An antibody Fv against GABARAP-like protein 1

The starting design is an antibody Fv that lies across helices, strands and loops of gamma-aminobutyric acid receptor-associated protein-like 1, touching it with both variable domains. Every structure and every change in binding described here comes from computation, not experiment.

Target: MKFQYKEDHPFEYRKKEGEKIRKKYPDRVPVIVEKAPKARVPDLDKRKYLVPSDLTVGQFYFLIRKRIHLRPEDALFFFVNNTIPPTSATMGQLYEDNREEDYFLYVAYSDESVYGK

Starting design: VH: QVQLQQSGPRLVRPSQTLSLTCAISGDSLKSKGVYWSWIRQSPSRGLEWLGRTYVGRRPTNDYAVSVKSRITVNPDTSRNQFTLQLNSVTPEDTALYYCARSEGEVIDDAFHYWGQGTLVTVSS VL: QSALTQPASVSGSPGQSITISCTGTSSDIELLFNFTWYQQHPDKAPKVLLYYAYFRASGVSSRFSGSKSGNTASLTISGLQAEDQADYHCSSIALNNPLVFGGGTKLTVL

Structure prediction before any mutation:
Amino acid sequence: MKFQYKEDHPFEYRKKEGEKIRKKYPDRVPVIVEKAPKARVPDLDKRKYLVPSDLTVGQFYFLIRKRIHLRPEDALFFFVNNTIPPTSATMGQLYEDNREEDYFLYVAYSDESVYGK
Amino acid sequence: QVQLQQSGPRLVRPSQTLSLTCAISGDSLKSKGVYWSWIRQSPSRGLEWLGRTYVGRRPTNDYAVSVKSRITVNPDTSRNQFTLQLNSVTPEDTALYYCARSEGEVIDDAFHYWGQGTLVTVSS
Amino acid sequence: QSALTQPASVSGSPGQSITISCTGTSSDIELLFNFTWYQQHPDKAPKVLLYYAYFRASGVSSRFSGSKSGNTASLTISGLQAEDQADYHCSSIALNNPLVFGGGTKLTVL
């Protein structure tokens, strides 16, 4: 998947940042959240988030919906490694299973159920 | 250091418009991810969030359902301040009014900075 | 009518621990997970103690701790001191508003 955060920052910078965050805040996980390519939803003003490990994917989904001001009828999907994560999983579990070598979890969001469509 | 300085009249007649101003120093009204709110406090109702403004890339205002028909929050970026206007006030609007700043973080939407408070009395 | 219920008052002696509850009455329990606690001394604005039910704000003593279970958040103050005498407010995300406050709790230190 394509993330502007990776285009803007070289790997060694991201890895230092991710390792520092994980050591300083062991009860939270660093997450990059960006709009998927061609998605017809508003962008977020911020893309780097420090998220509690016990927050569920469903709860995180609800908080992101509120930040981009979607109507209740508007569709929104999360993608991690091209897969829609289960809403009952915790962000800590999602992070441990899917974090990249730079110690960040990368999440894309879209109004379509298929990434990049 | 961020400071919020309030100003405005302390006595308002019923049916008039309550108008208060919050001036910001040590930060910008336009700061990314930052919300600017009005909150009031009375002995009978405690703390009540009234409304907020966001002046970032996608400007928005949100208002409490209880006052949505009467409230306006107006940002003024040139003066780095924001105002509360509450129309058609009654004595039940008598309260201590605060402005406050929150950094719209996903799980930290708390008000870490408050104005000094303005006690507004609505009576004839 | 607050959607968050707090006891009107609690009291304790110096050195004791006390707990203040904040219970939501919303049927949507998934919305009652992001609780904030404030301390307010007379004639002063509220000060943040905890956010996300149990994370301490910067500069807040470890004597203040929080937990949540279901739709209830709890603030615990250990080693009670005279300066802890204040009003305590909780808030949470609500369905129809970005947030609501509880009715407040007056803590008296005897």

Numbering is sequential along each chain. Binder residues are marked VH or VL, and unmarked residues belong to the target. In CDR-H3, VH V106 rests against Y49, F60 and L63. The light chain covers P52, L55 and F62 and hydrogen-bonds to R28 and D54, while CDR-H2 meets P42, D45 and H69. This design is the current lead, and each candidate is made from and compared with the lead of the moment.

The first candidate changes E to T at VH position 105 in CDR-H3, where the glutamate forms a salt bridge with K46. Predicted binding is greatly reduced. The threonine makes a backbone hydrogen bond to R67, apparently a poor exchange for the charge pair.

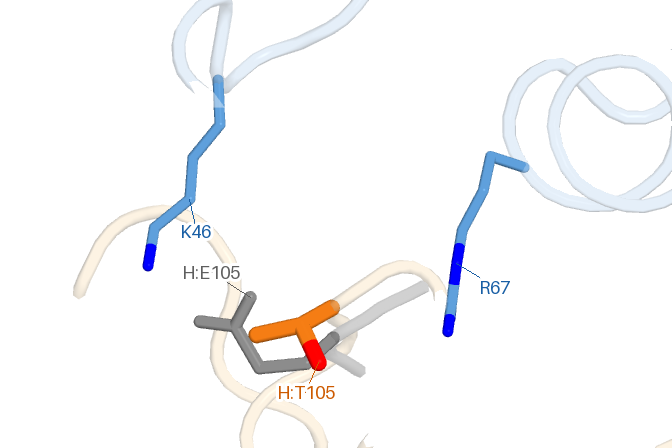
E to T at VH position 105, with the old side chain gray, the new one orange, and target K46 and R67 blue. These views use one predicted model apiece and draw its polar contacts as dashes; the text counts only contacts that most of the models share.

Next comes G to W at VH position 104, where glycine offers only a backbone hydrogen bond to R67. Computed binding goes up, and this becomes the current lead. The tryptophan lies against Y49, I64 and R67, probably burying surface that glycine leaves uncovered. Elsewhere, VH Y35 gains a hydrogen bond to R67, VH D62 gains one to H69, and VH V106 trades L63 for V51.

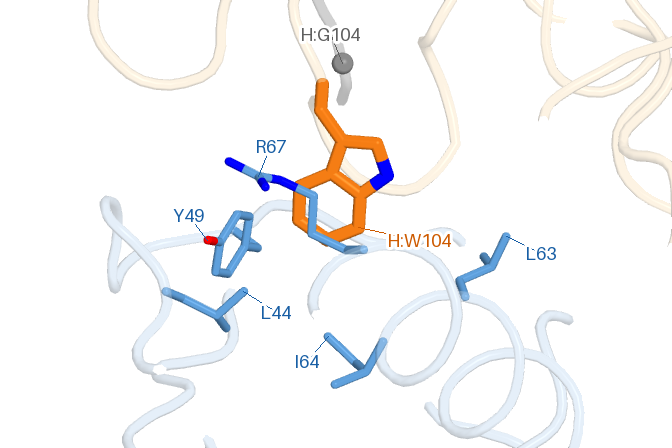
G to W at VH position 104, with target Y49, L63, I64 and R67.

Another candidate pairs R to F at VH position 58 with W to V at VH position 104. The arginine touches P42, and the tryptophan Y49, I64 and R67. The pair ranks far worse. Phenylalanine meets D43, valine retains only R67, and VH R57 loses a salt bridge with D43. The missing indole is a plausible cause, though either substitution may contribute.

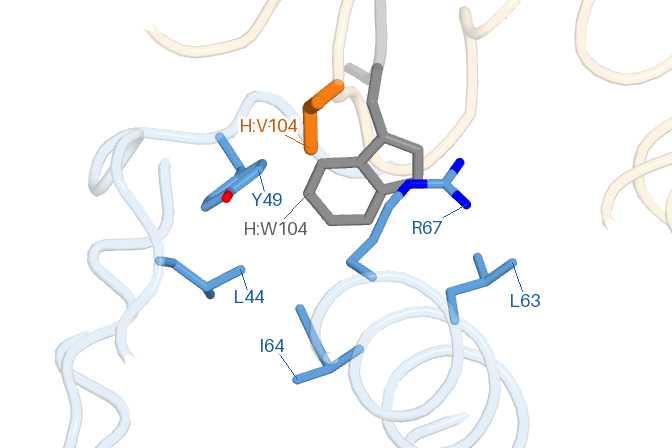
W to V at VH position 104, with target Y49, I64 and R67.

W to D at VH position 104 is then combined with F to H at VL position 55, replacing the same tryptophan and a CDR-L2 ring that covers D27, R28 and P52. Predicted binding is reduced. Aspartate makes a salt bridge with R67 and a backbone hydrogen bond to K46 but leaves Y49 and I64, while histidine only grazes D27 and R28. The new polar contacts seem not to repay the lost packing.

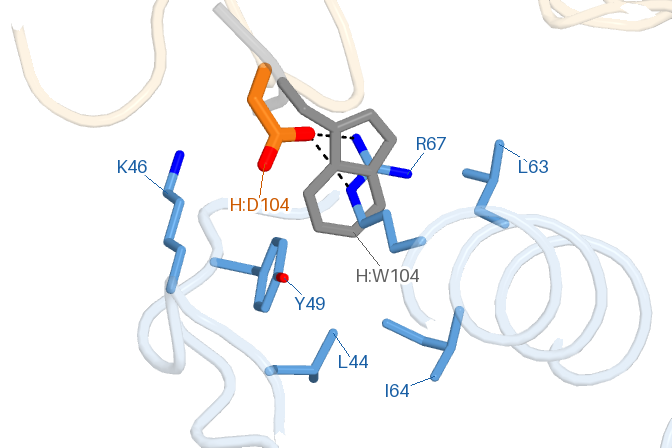
W to D at VH position 104, with target K46, Y49, I64 and R67.

Taken alone, F to H at VL position 55 alters only the ring against D27, R28 and P52. This candidate is predicted to bind worse. Histidine skims D27 and R28 and loses P52, and VH V106 and VH I107 shed some packing too. A smaller, more polar ring probably covers this patch less well.

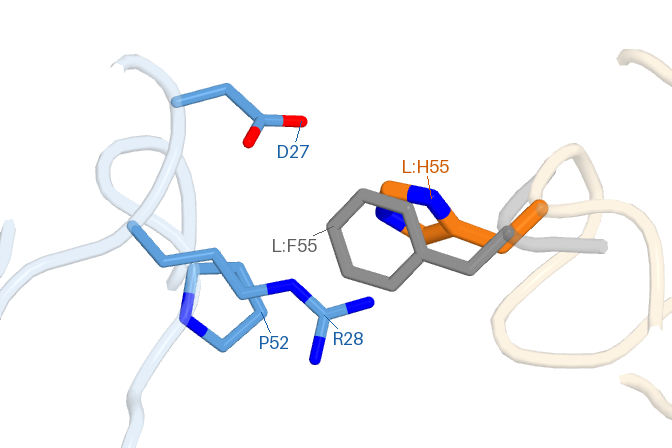
F to H at VL position 55, with target D27, R28 and P52.

E to D at VH position 103 shortens a CDR-H3 side chain that has no lasting contact with the target. Predicted binding is essentially unchanged, and the current lead stays. Aspartate finds no steady partner either, which likely explains the indifference.

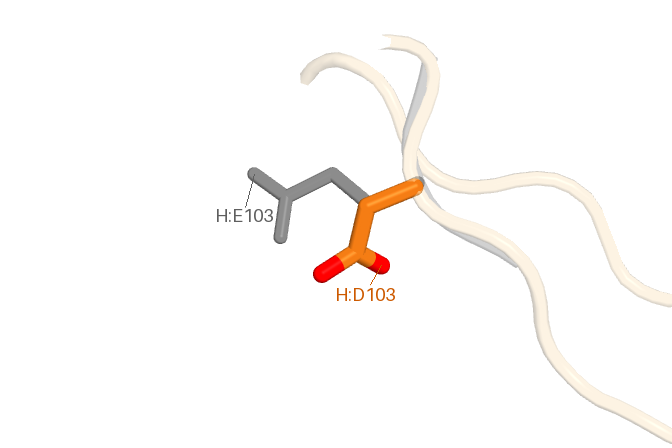
E to D at VH position 103, with no target residue near enough to draw.

The next candidate carries E to W at VL position 30, which touches F62 in the current lead, and F to Q at VL position 55, over D27, R28 and P52. Computed binding goes down sharply. Tryptophan makes no stable contact, and glutamine replaces the ring's packing with a hydrogen bond to R28. Lost packing at either site could be responsible.

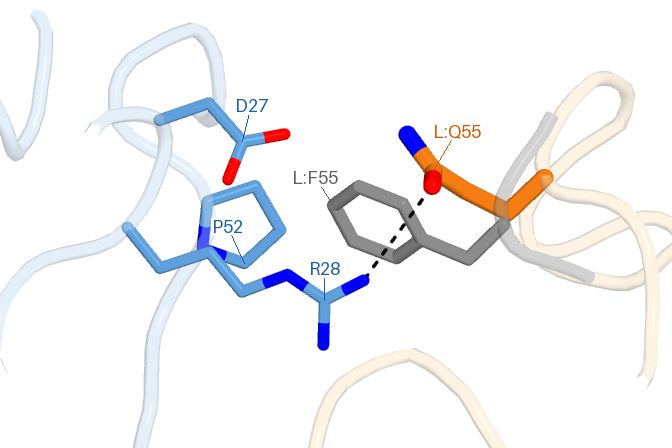
F to Q at VL position 55, with target D27, R28 and P52.

I to L at VH position 107 comes together with Y to D at VL position 51. The isoleucine sits against P52 and L55, and the framework tyrosine hydrogen-bonds to R28. The combination is expected to hurt binding badly. No reliable bound arrangement emerges, so contacts cannot explain the loss or divide it between the substitutions.

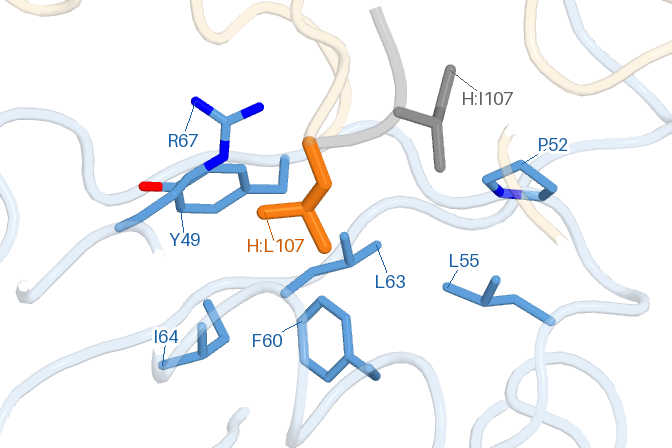
I to L at VH position 107, with target residues including P52, L55 and L63.

I to M at VH position 107 replaces that isoleucine on P52 and L55 with a longer, unbranched side chain. The candidate ranks worse. Methionine keeps P52 and reaches R28 and L50 but gives up L55. The site may prefer isoleucine's compact shape, branched close to the backbone, to greater reach.

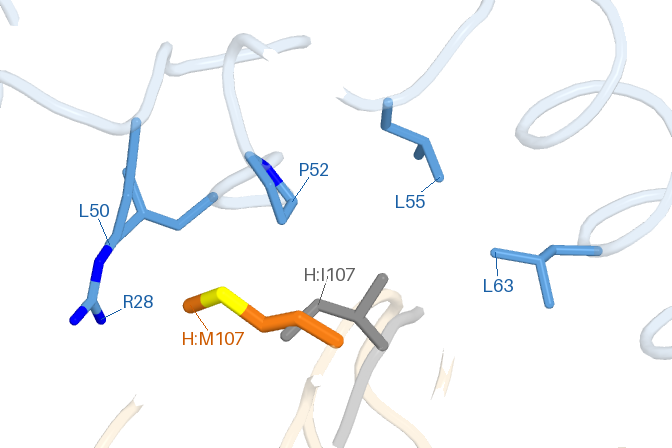
I to M at VH position 107, with target R28, L50, P52 and L55.

Y to F at VH position 35 is paired with N to E at VL position 97. The CDR-H1 tyrosine leans on R67 and hydrogen-bonds to it, and the CDR-L3 asparagine makes a backbone hydrogen bond to K66. Predicted binding is improved, and both substitutions join VH W104 in the current lead. Phenylalanine still lies against R67 without the hydrogen bond, and glutamate preserves the backbone bond to K66. The hydroxyl may be dispensable, and a negative charge may suit this basic stretch, but neither substitution can be credited alone.

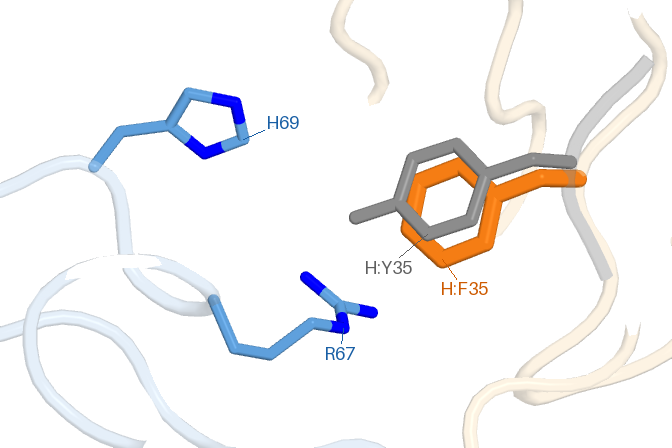
Y to F at VH position 35, with target R67 and H69.

The following candidate combines T to Y at VH position 60, which contacts H69, with L to I at VL position 95, which has a backbone hydrogen bond to K66. It ranks about the same and is not kept. Tyrosine stays on H69 and adds a hydrogen bond to the R67 backbone, while isoleucine maintains the bond to K66. The added bond may merely replace one to water.

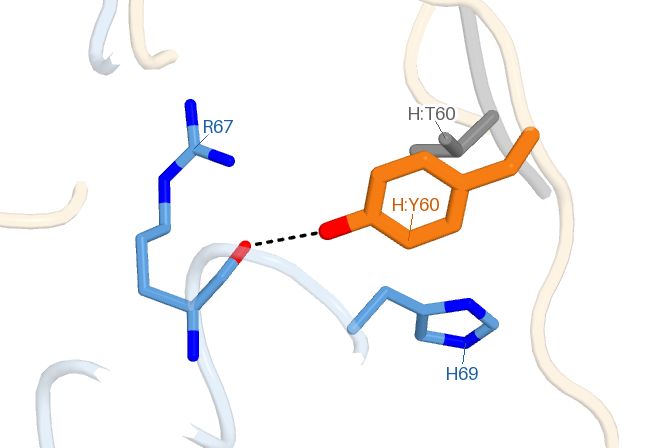
T to Y at VH position 60, with target R67 and H69.

T to R at VH position 60 puts a long, charged side chain where threonine touches H69. Computed binding holds roughly level, and the threonine is retained. Arginine both contacts H69 and hydrogen-bonds to it, suggesting a tolerant position where extra hydrogen bonds earn little.

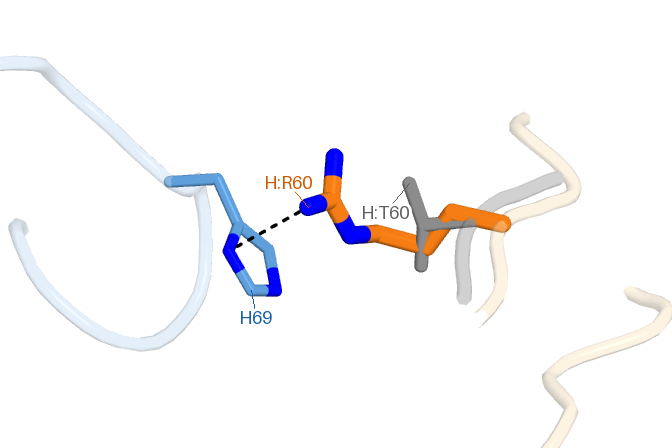
T to R at VH position 60, with target H69.

Also in CDR-H2, Y to R at VH position 54 replaces a tyrosine that rests on D45 and hydrogen-bonds to it. This substitution is expected to hurt. Arginine forms a salt bridge with D45 but also comes close to R67. Repulsion between like charges, along with the lost ring packing, probably outweighs the new pairing.

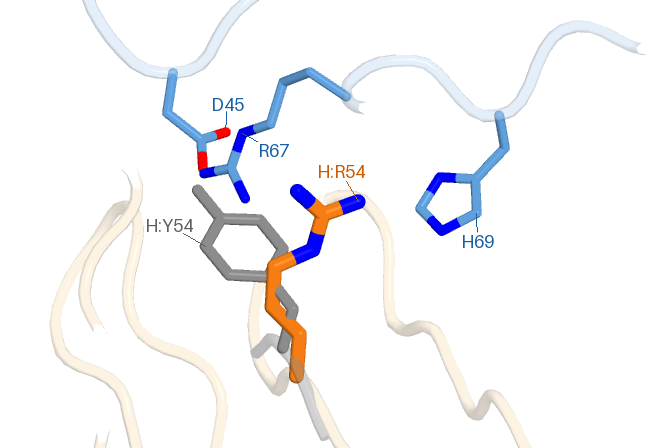
Y to R at VH position 54, with target D45, R67 and H69.

W to D at VH position 104 is now made alone, in a lead whose tryptophan touches Y49, L63, I64 and R67. Computed binding goes down. Aspartate contacts only R67, forming a salt bridge, and VH F35 loses its hold on that arginine. Charge pairing appears unable to replace broad nonpolar contact here.

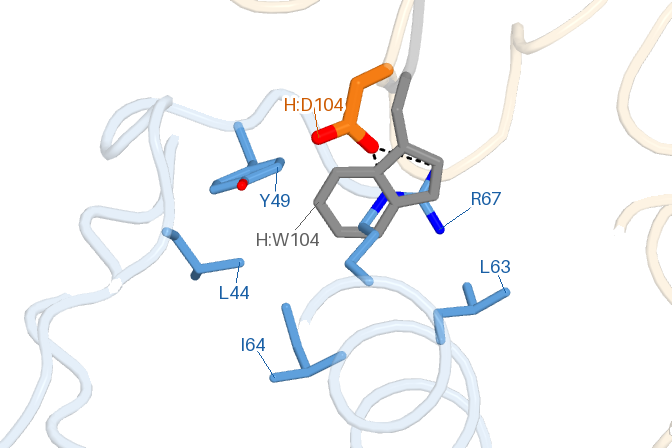
W to D at VH position 104, with target Y49, L63, I64 and R67.

A further candidate joins W to D at VH position 104 with L to I at VL position 95, changing the same tryptophan and the leucine whose backbone bonds to K66. It is predicted to bind worse. Aspartate again pairs with R67, and isoleucine now only brushes K66. Since the aspartate hurts on its own, it is the likelier cause.

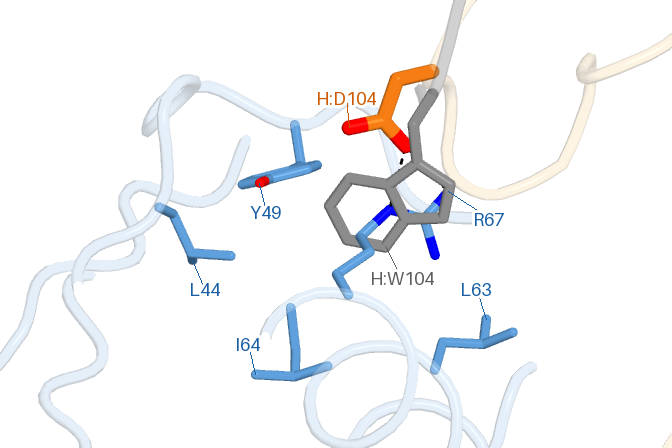
W to D at VH position 104, with target L44, Y49, L63, I64 and R67.

I to L at VH position 107, by itself, moves a methyl branch in a side chain that touches P52. Predicted binding is severely reduced. The complex cannot be modelled with confidence, so the new contacts are unknown. Together with the methionine result, this suggests that shape matters here beyond hydrophobicity.

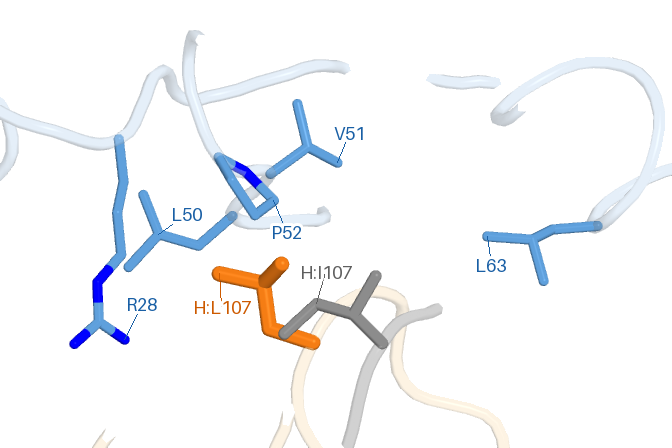
I to L at VH position 107, overlaid on the earlier design's pose, with target R28, L50, V51, P52 and L63.

Y to M at VL position 52 replaces a CDR-L2 tyrosine that lies over P52 and L55 and hydrogen-bonds to D54. The candidate ranks far worse. Its placement on the target is too uncertain to read contacts from, but methionine lacks both the flat ring and the hydroxyl, and either may matter.

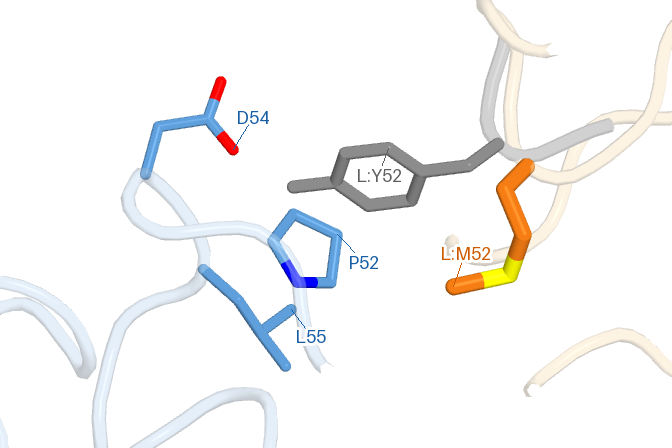
Y to M at VL position 52, overlaid on the earlier design's pose, with target P52, D54 and L55.

The best design overall carries G to W at VH position 104, Y to F at VH position 35 and N to E at VL position 97. It is predicted to bind far better than the starting design, with moderate confidence in the modelled interface.

Final design: VH: QVQLQQSGPRLVRPSQTLSLTCAISGDSLKSKGVFWSWIRQSPSRGLEWLGRTYVGRRPTNDYAVSVKSRITVNPDTSRNQFTLQLNSVTPEDTALYYCARSEWEVIDDAFHYWGQGTLVTVSS VL: QSALTQPASVSGSPGQSITISCTGTSSDIELLFNFTWYQQHPDKAPKVLLYYAYFRASGVSSRFSGSKSGNTASLTISGLQAEDQADYHCSSIALNEPLVFGGGTKLTVL

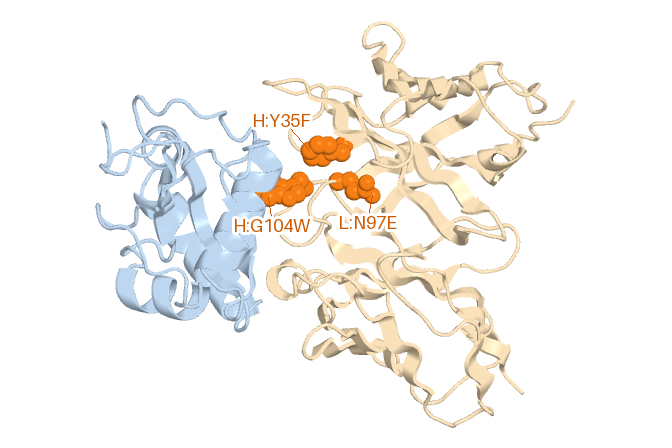
The final complex, with the target pale blue, the binder pale orange and the side chains that differ from the start as orange spheres.

Against this target, the predictions favor closely fitted nonpolar side chains bordered by polar contacts. CDR-H3 does best with a large aromatic at VH 104 against Y49, L63, I64 and R67, a glutamate at VH 105 for K46, and isoleucine at VH 107 on P52. Aromatic rings are also preferred at VL 52 and VL 55 around P52, and at VH 54 on D45. Phenylalanine at VH 35 and glutamate at VL 97 are favored as a pair near R67 and K66, while VH 60 and VH 103 tolerate the substitutions tried. The predictions argue against giving up the K46 salt bridge, reshaping VH I107 even conservatively, bringing positive charge near R67 from VH 54, and trading aromatic packing for a hydrogen bond or salt bridge.